# Reading an antibody interface, one mutant at a time

Our starting design is an antibody Fv whose loops close around a short helix on its target, a pyridoxamine 5'-phosphate oxidase putative domain-containing protein from Actinomycetota. Every structure and binding outcome here is a computed prediction, and none has been measured in the laboratory.

Target sequence: MAQVIEENGELVIRLSLREKIFALHGNPRAKAVDLIATTESENPWSKEVLRGVRAPGTGIPYLVLLGTMRFKSGKDFTAIYKRGPVRIYEFKAGEFKRWVVSI

Starting design: VH: EVQLVESGGGLVQPGGSLRLSCAASGFTSSTYFSNWVRQAPGKGLEWVGQIEPSNFDATTHYAESVKGRFTISRDDSKNSLYLQMNSLKTEDTAVYYCARIDYKNYIFFLYWGQGTTVTVSS VL: DIVMTQTPLSLSVTPGQPASISCKSSQSLLFLGLINVLNWVLQKPGQSPQRLIYEASNRDSGVPDRFSGSGSGTDFTLKISRVEAEDVGVYYCMQDLDTITFGQGTKLEIK

The predicted pose of the binder on its target:
Amino acid sequence: MAQVIEENGELVIRLSLREKIFALHGNPRAKAVDLIATTESENPWSKEVLRGVRAPGTGIPYLVLLGTMRFKSGKDFTAIYKRGPVRIYEFKAGEFKRWVVSI
Amino acid sequence: EVQLVESGGGLVQPGGSLRLSCAASGFTSSTYFSNWVRQAPGKGLEWVGQIEPSNFDATTHYAESVKGRFTISRDDSKNSLYLQMNSLKTEDTAVYYCARIDYKNYIFFLYWGQGTTVTVSS
Amino acid sequence: DIVMTQTPLSLSVTPGQPASISCKSSQSLLFLGLINVLNWVLQKPGQSPQRLIYEASNRDSGVPDRFSGSGSGTDFTLKISRVEAEDVGVYYCMQDLDTITFGQGTKLEIK
């Protein structure tokens, strides 16, 4: 399962081979200094958490949302499995505005 | 028809270097993971390392036994995979296979080359 | 690393008799709660490896139906219903969920 780790001043979402293929993306990386907020949600399958449209990646409601969610001003990376809680990482810079990752 | 052909094997002394190549032909998929797998004489299969697709930044992964000594690279314009082996040890003696995992039409395909032999001996 | 453990490491089977090989993984291979990412690979004498079974139970193209795979999570089994002379070689379980790791191999011989 996707795990967020820190290495050499970076945060990294560690994805398995199968997760990378289904996300159509390698391990997302961000500078640790760019992290501005970390929050949690018990209801990740809601409009309060999810924004934009999936492009690219794999999505099955309430089972998996793995890949990129695109909206007008940017994109989020999601690695959401099942109905469990997620941690939301918000960044001031980098490829993604947020990561939404199951915990 | 698809084909993987390894080359560059040979005899080398401990502490030496060798570069293996794997030429791919006939493939149409652009999303694939390329691997080196080796087999010491009389022993089982051992994964050596992997390189991810170029659009995943071609990130590399290595078995602990070869980290810092082996480097995997790819050249998509030549449909080629490389294994640079430095600081070779006698325990690196093996047949080296390239193995490729392709994703196409919801199916994962596994392809193997014929292997190239590396002998590390004084 | 996901460690793969096979038993037995060696099998000697009379032709026409069944054979069974067990594989256990150190972590669950059940991806997304749906797909067991476990393969069975055969290396015949003098040949490159070739896949027999993918996703625990699916036969690869051209594989005879006397080969069957089963199991889920961490415990998997390859069965050969009637062993033939052409089945000799070394059988490996292999996960490709996260990188690749192999079991130790099971050498099948005809007695």

Binder residues are marked HC for the heavy chain or LC for the light chain, and unmarked residues belong to the target. Numbering runs sequentially along each chain and follows no antibody scheme.

The helix spans L17 to F22. The heavy chain covers L17, K20, I21 and the following loop, with HC E52 forming a salt bridge to K20. The light chain offers LC E55 and LC D96 to R18, and lays hydrophobic side chains against F22 and nearby strands. Each mutant is built on, and compared with, the best design so far, which we call the template.

## 1. HC F56Y, HC F108R, LC F31I and LC D96Y

HC F56 rests on K20 and the L24 to G26 loop, HC F108 and LC F31 both meet R18 and F22, and LC D96 pairs with R18. Is this mutant predicted to improve on the start?

No, it is a large step backward. It cannot be placed reliably on the target, so we have no new contacts to read. Removing an acid and adding a positive charge beside R18 plausibly hurts, though no replacement is tested alone here.

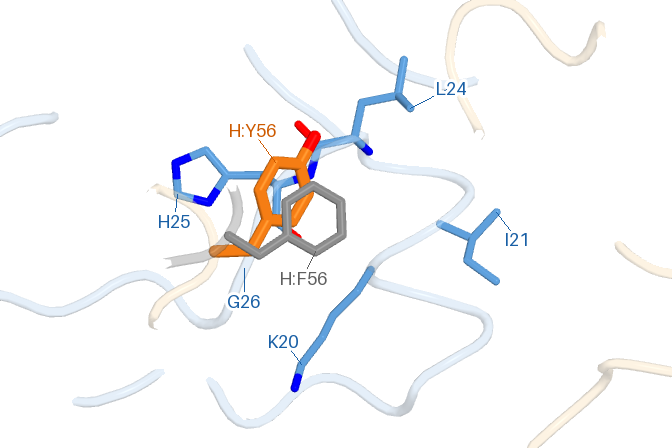
HC F56Y, with the old side chain gray, the new one orange, and target residues K20, I21, L24, H25 and G26 blue. These views use one predicted model apiece and draw its polar contacts as dashes; a bond that most other predictions lack is treated as absent in the text.

## 2. HC F108L

HC F108, in CDR-H3, lies against R18, I21 and F22. Does leucine strengthen or weaken the predicted complex?

It strengthens it greatly, and this mutant becomes the template. Leucine keeps R18 and I21 but releases F22, while HC Y103 now reaches L24. Perhaps a smaller hydrophobic side chain lets the loop settle more comfortably against the helix.

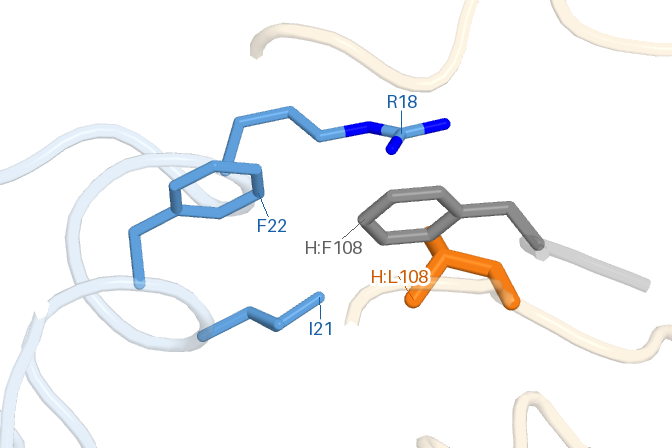
HC F108L beside R18, I21 and F22.

## 3. HC F56M

The ring of HC F56, in CDR-H2, spans K20, L24, H25 and G26. Can you tell whether methionine improves or worsens predicted binding?

Neither; it looks neutral, and the template stays. Methionine touches the same residues, probably because it is long and flexible enough to cover the ring's footprint.

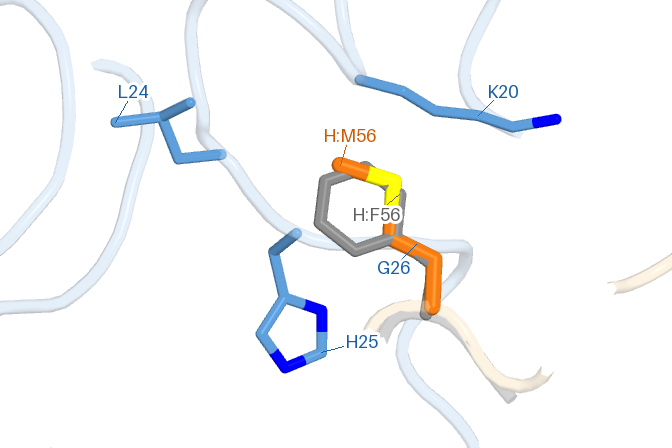
HC F56M with K20, L24, H25 and G26.

## 4. HC F33I, HC Q50H, HC I101Y and LC D96V

HC F33 covers L17 and I21, HC Q50 and HC I101 graze L17, and LC D96 holds R18 through a salt bridge and a backbone hydrogen bond. Would you expect an improvement on the template?

No, the prediction is a step backward. HC I33 and HC H50 keep similar contacts, while HC Y101 finds no lasting partner. LC V96 retains only the hydrogen bond, and LC E55 also loses its bridge to R18. Leaving that arginine unpaired is a likely contributor.

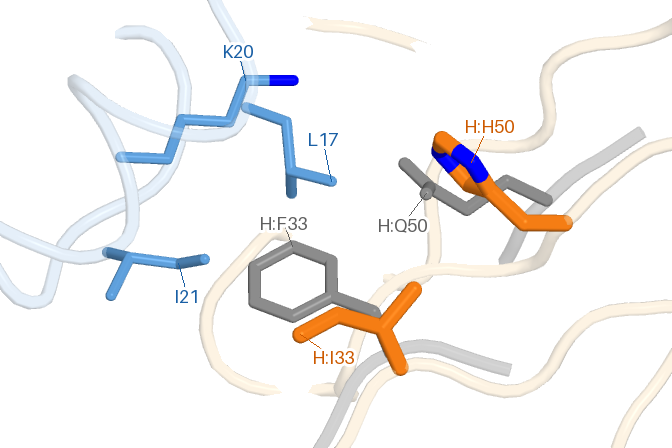
HC F33I and HC Q50H near L17, K20 and I21.

## 5. HC Y103F

HC Y103, in CDR-H3, leans on I21 and L24. Does removing its hydroxyl strengthen or weaken the modelled complex?

It strengthens it, and we carry the replacement forward. The ring keeps both partners; elsewhere, HC Y106 gains a hydrogen bond to T58 and LC E55 loses its bridge to R18. A wholly nonpolar ring may better suit these hydrophobic neighbors.

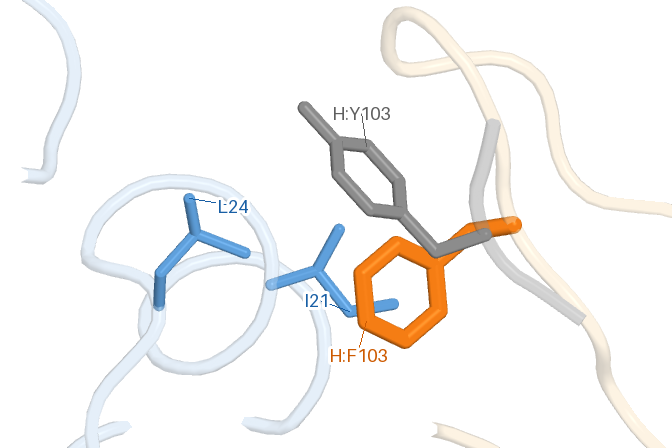
HC Y103F against I21 and L24.

## 6. HC F33M

HC F33, in CDR-H1, sits over L17, K20 and I21. Does methionine here improve or worsen predicted binding?

It worsens it. Methionine holds L17 and I21 but misses K20, and hydrogen bonds disappear between HC Y106 and T58 and between LC D98 and the L17 backbone. The broad, rigid ring may help seat the helix for the other loops.

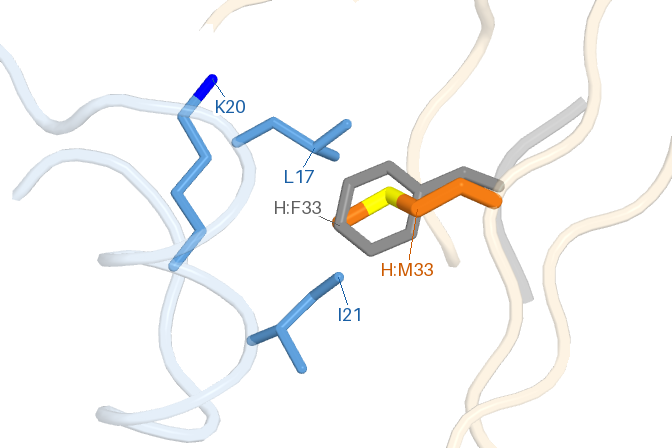
HC F33M beside L17, K20 and I21.

## 7. HC F33Y, HC L108W, LC L97H and LC T99L

HC F33 and HC L108 both contact the helix at I21. In CDR-L3, the backbone of LC L97 hydrogen-bonds to S16, L17 and R18, while LC T99 skims L17. Is this mutant predicted to beat the template?

No, it falls far behind. LC H97 loses those hydrogen bonds, LC L99 makes no stable contact, and HC Y33 keeps only L17. HC W108 still meets R18 and I21. The added bulk may shift the helix away from CDR-L3, though we cannot single out one replacement.

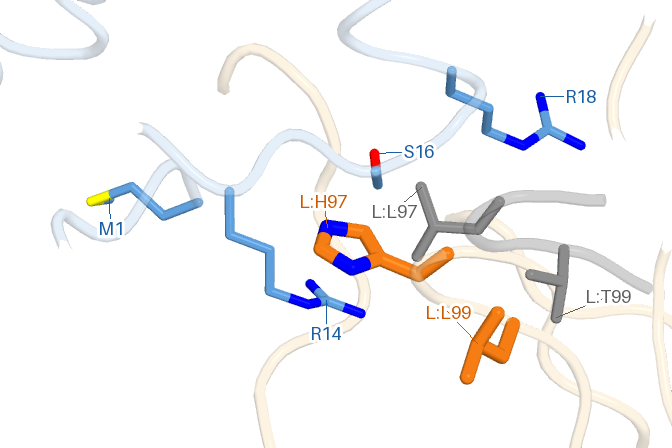
LC L97H and LC T99L with M1, R14, S16 and R18.

## 8. HC F103I, LC L32Y, LC L97H and LC T99I

HC F103 touches I21 and L24, and LC L32 nestles among F22, V64 and Y81. LC L97 bonds to the start of the helix, where LC T99 brushes L17. Do these replacements strengthen or weaken the predicted complex?

They weaken it severely. HC I103 loses L24, LC Y32 trades F22 and V64 for a hydrogen bond to E19, and LC H97 keeps only the backbone bond to R18. LC I99 remains marginal. The new polar contact apparently cannot repay the lost packing and backbone bonds.

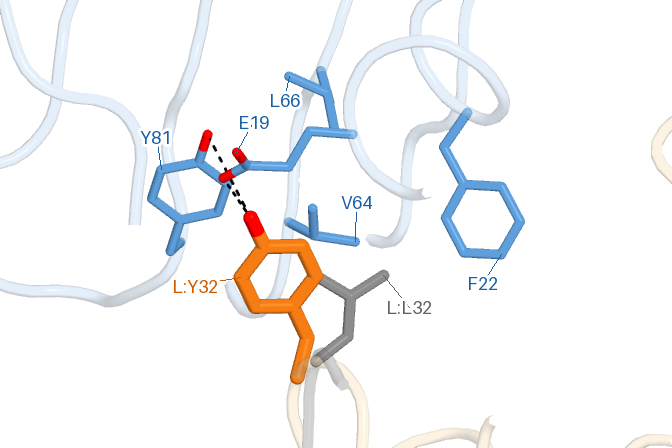
LC L32Y among E19, F22, V64, L66 and Y81.

## 9. HC F56Y

This replacement now comes alone, adding a hydroxyl to the ring that covers K20, L24, H25 and G26. Can you tell whether predicted binding improves or worsens?

It worsens. Yet tyrosine keeps all those partners and adds hydrogen bonds to the backbones of K20 and H25, so the contacts do not explain the result. Possibly, stripping water from the hydroxyl costs more than the bonds return.

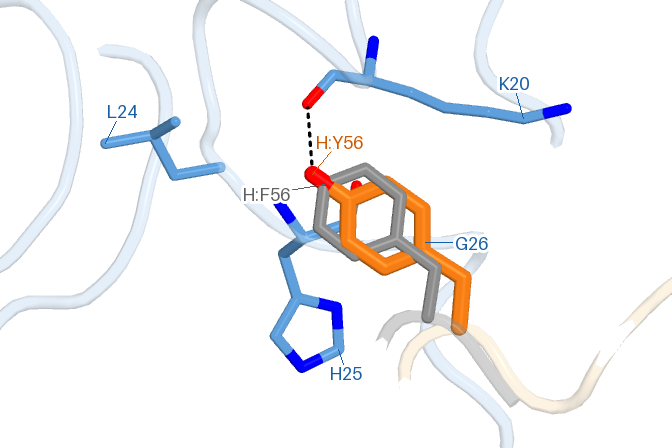
HC F56Y against K20, L24, H25 and G26.

## 10. HC Y106H, LC L32I, LC V37A and LC D98N

HC Y106 meets F22 and T58, LC L32 contacts F22, V64 and Y81, and LC V37 touches R18. LC D98 pairs with R14, rests on S16 and bonds to the L17 backbone. Should we expect an improvement?

Yes, an improvement is predicted, and all four replacements enter the template. HC H106 and LC I32 preserve their predecessors' contacts, and LC N98 gives up only the R14 bridge. LC A37 draws back from R18, which pairs with LC E55 again. Extra room for the arginine may help, but the credit belongs to the group.

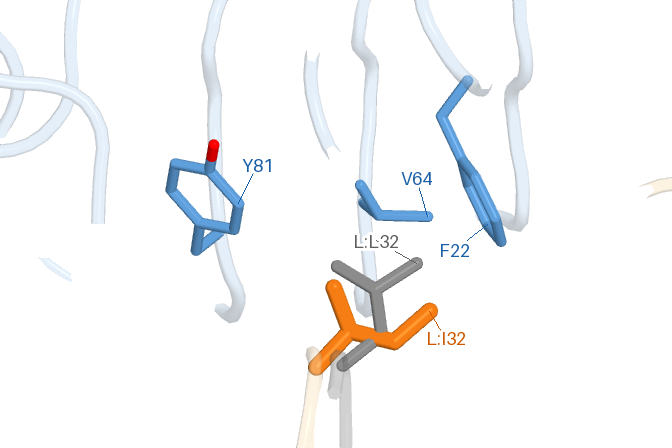
LC L32I among F22, V64 and Y81.

## 11. HC F56L

HC F56 still stretches from K20 across L24, H25 and G26. Does leucine strengthen or weaken the modelled complex?

It weakens it sharply. Leucine touches only H25 and G26, while HC F33 loses K20 and HC H106 loses T58. Hydrophobicity alone seems insufficient, since branched leucine lacks the reach of phenylalanine or methionine.

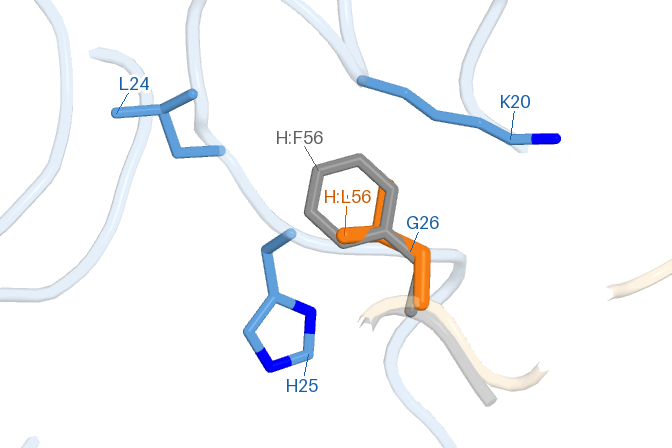
HC F56L near K20, L24, H25 and G26.

## 12. HC F56V

Take the same ring, lying on K20 and the adjoining loop, and substitute valine. Does predicted binding improve or worsen?

It worsens greatly. Valine retains only K20, and HC H106 loses both F22 and its hydrogen bond to T58. Again, a short side chain seems unable to span helix and loop together.

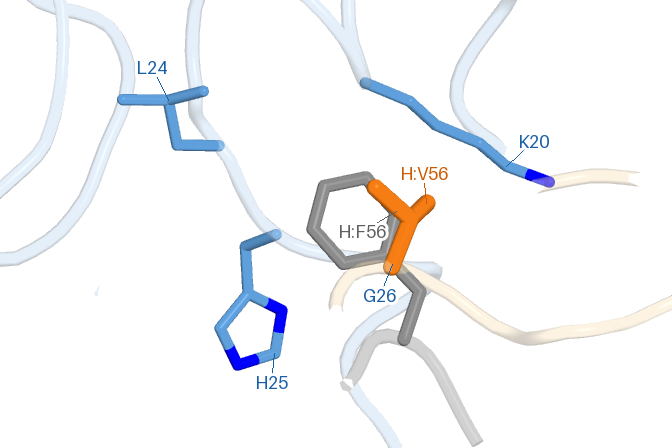
HC F56V with K20, L24, H25 and G26.

## 13. LC D96W

LC D96, in CDR-L3, gives R18 a salt bridge and a backbone hydrogen bond. Is tryptophan predicted to be an improvement?

No, it is a major setback. Tryptophan lies against R18 but makes neither bond, and heavy-chain contacts with K20, F22 and T58 suffer too. Lost charge pairing and added bulk probably both contribute.

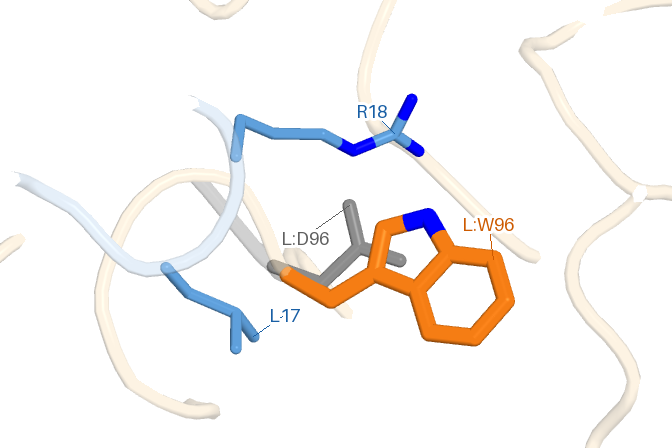
LC D96W beside L17 and R18.

## 14. LC F31L, LC I32M, LC L34I and LC N98W

In CDR-L1, LC F31 covers R18, E19 and F22, LC I32 meets F22, V64 and Y81, and LC L34 reaches L63. LC N98 bonds to the L17 backbone. Does this set strengthen or weaken the predicted complex?

It weakens it by a wide margin. LC L31 loses E19, LC M32 loses Y81, and LC I34 leaves L63. LC W98 spreads over R14, L15 and S16 without the hydrogen bond. Side-chain shape in CDR-L1 may matter, although the tryptophan could equally be responsible.

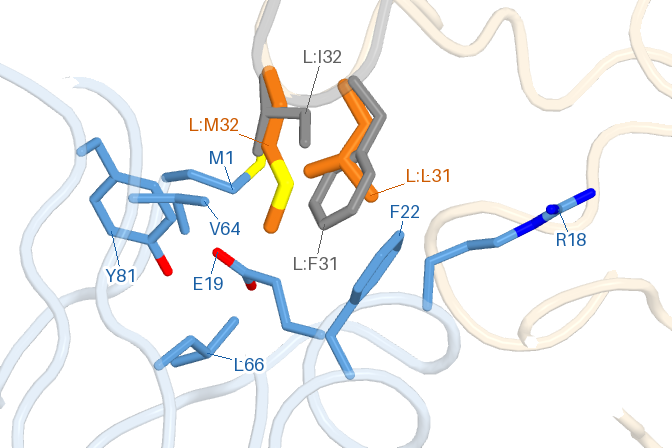
LC F31L and LC I32M near R18, E19, F22, V64 and Y81.

## 15. HC F103Y, HC L108D, LC I35L and LC E55L

HC F103 contacts I21 and L24, HC L108 contacts R18 and I21, LC I35 touches F22, and LC E55 pairs with R18. Can you tell whether predicted binding improves or worsens?

It worsens greatly. HC Y103 and LC L35 keep their partners. HC D108 gains a bridge to R18 but leaves I21, LC L55 touches R18 without pairing, and positively charged LC R51 now lies close to that arginine. Relocating the acid likely sacrifices hydrophobic packing and introduces repulsion.

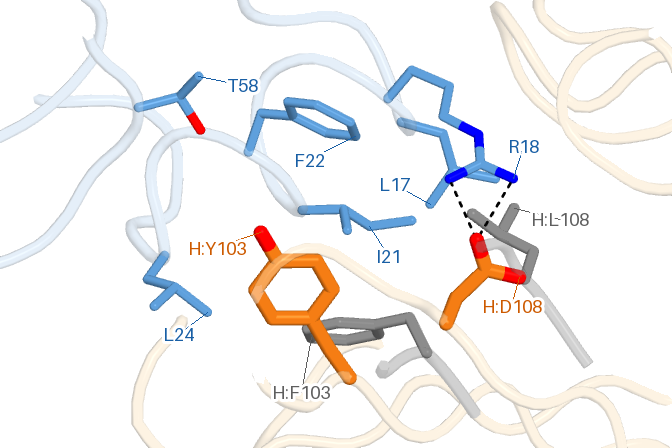
HC F103Y and HC L108D with R18, I21, F22 and L24.

## 16. HC F103Y, HC H106I, LC I32L and LC I35F

HC F103 rests on I21 and L24. HC H106, LC I32 and LC I35 surround F22, with the histidine also bonding to T58. Is this mutant predicted to improve on the template?

No, it is a step backward. HC I106 has no consistent partner and HC F33 loses K20, while the other replaced positions keep their contacts. The hydroxyl on HC Y103 is a reasonable suspect, given that its removal helps in mutant 5.

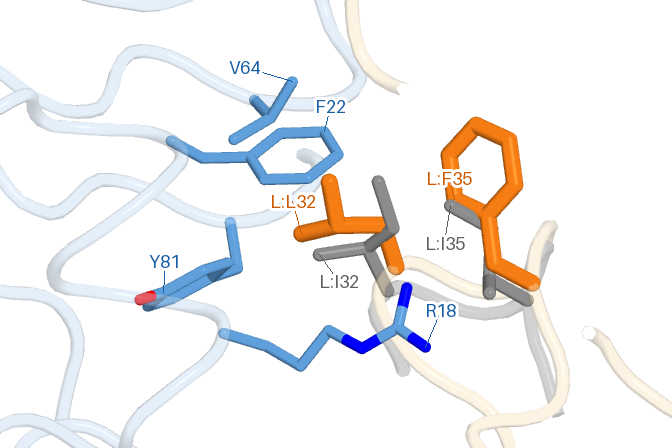
LC I32L and LC I35F near R18, F22, V64 and Y81.

## 17. HC H106I

HC H106 touches F22 and hydrogen-bonds to T58. Does isoleucine, on its own, strengthen or weaken the predicted complex?

It does neither, and the template stays. Isoleucine keeps F22 and lets go of T58. That hydrogen bond therefore seems dispensable, and the decline in mutant 16 probably involves its other replacements.

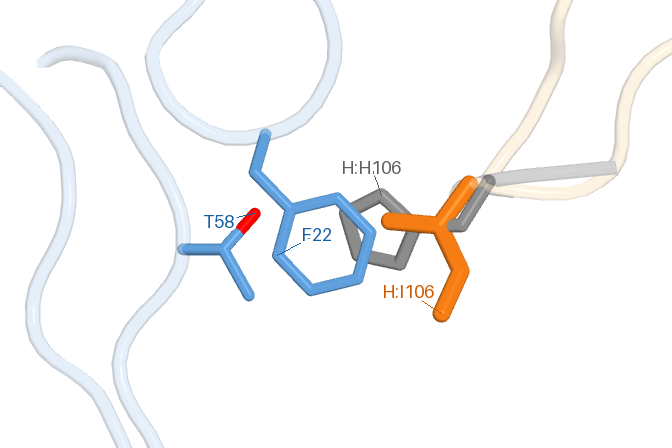
HC H106I beside F22 and T58.

## What this target asks of a binder

The best design is mutant 10, which is predicted to bind far better than the start and has a confidently modelled interface. It carries HC Y103F, HC Y106H, HC F108L, LC L32I, LC V37A and LC D98N.

Final design: VH: EVQLVESGGGLVQPGGSLRLSCAASGFTSSTYFSNWVRQAPGKGLEWVGQIEPSNFDATTHYAESVKGRFTISRDDSKNSLYLQMNSLKTEDTAVYYCARIDFKNHILFLYWGQGTTVTVSS VL: DIVMTQTPLSLSVTPGQPASISCKSSQSLLFIGLINALNWVLQKPGQSPQRLIYEASNRDSGVPDRFSGSGSGTDFTLKISRVEAEDVGVYYCMQDLNTITFGQGTKLEIK

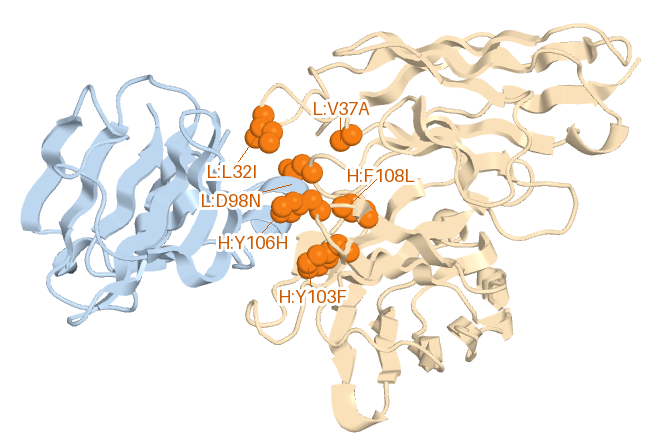
The whole final complex, with the target pale blue, the binder pale orange, and side chains that differ from the start as orange spheres.

The predictions favor a closely fitted hydrophobic surface around the helix. That means phenylalanine at HC 33 over L17, K20 and I21, phenylalanine in preference to tyrosine at HC 103, and leucine in preference to phenylalanine at HC 108. HC 56 needs the nonpolar reach of phenylalanine or methionine to span K20 and the following loop. HC 106 is more forgiving, accepting histidine or isoleucine.

They also favor keeping acids beside the helix's positive charges, with LC D96 and LC E55 at R18; HC E52 pairs with K20 but is never varied. The best design retains the backbone bonds of LC L97 and the hydrophobic CDR-L1 contacts with F22, L63, V64 and Y81, although the evidence for these comes from grouped replacements.

The predictions argue against short branched side chains at HC 56, hydroxyls at HC 56 or HC 103, and hydrophobic substitutes for LC D96. An extra hydrogen bond or salt bridge does not guarantee better predicted binding, so weigh each one against the packing and charge pairing around it.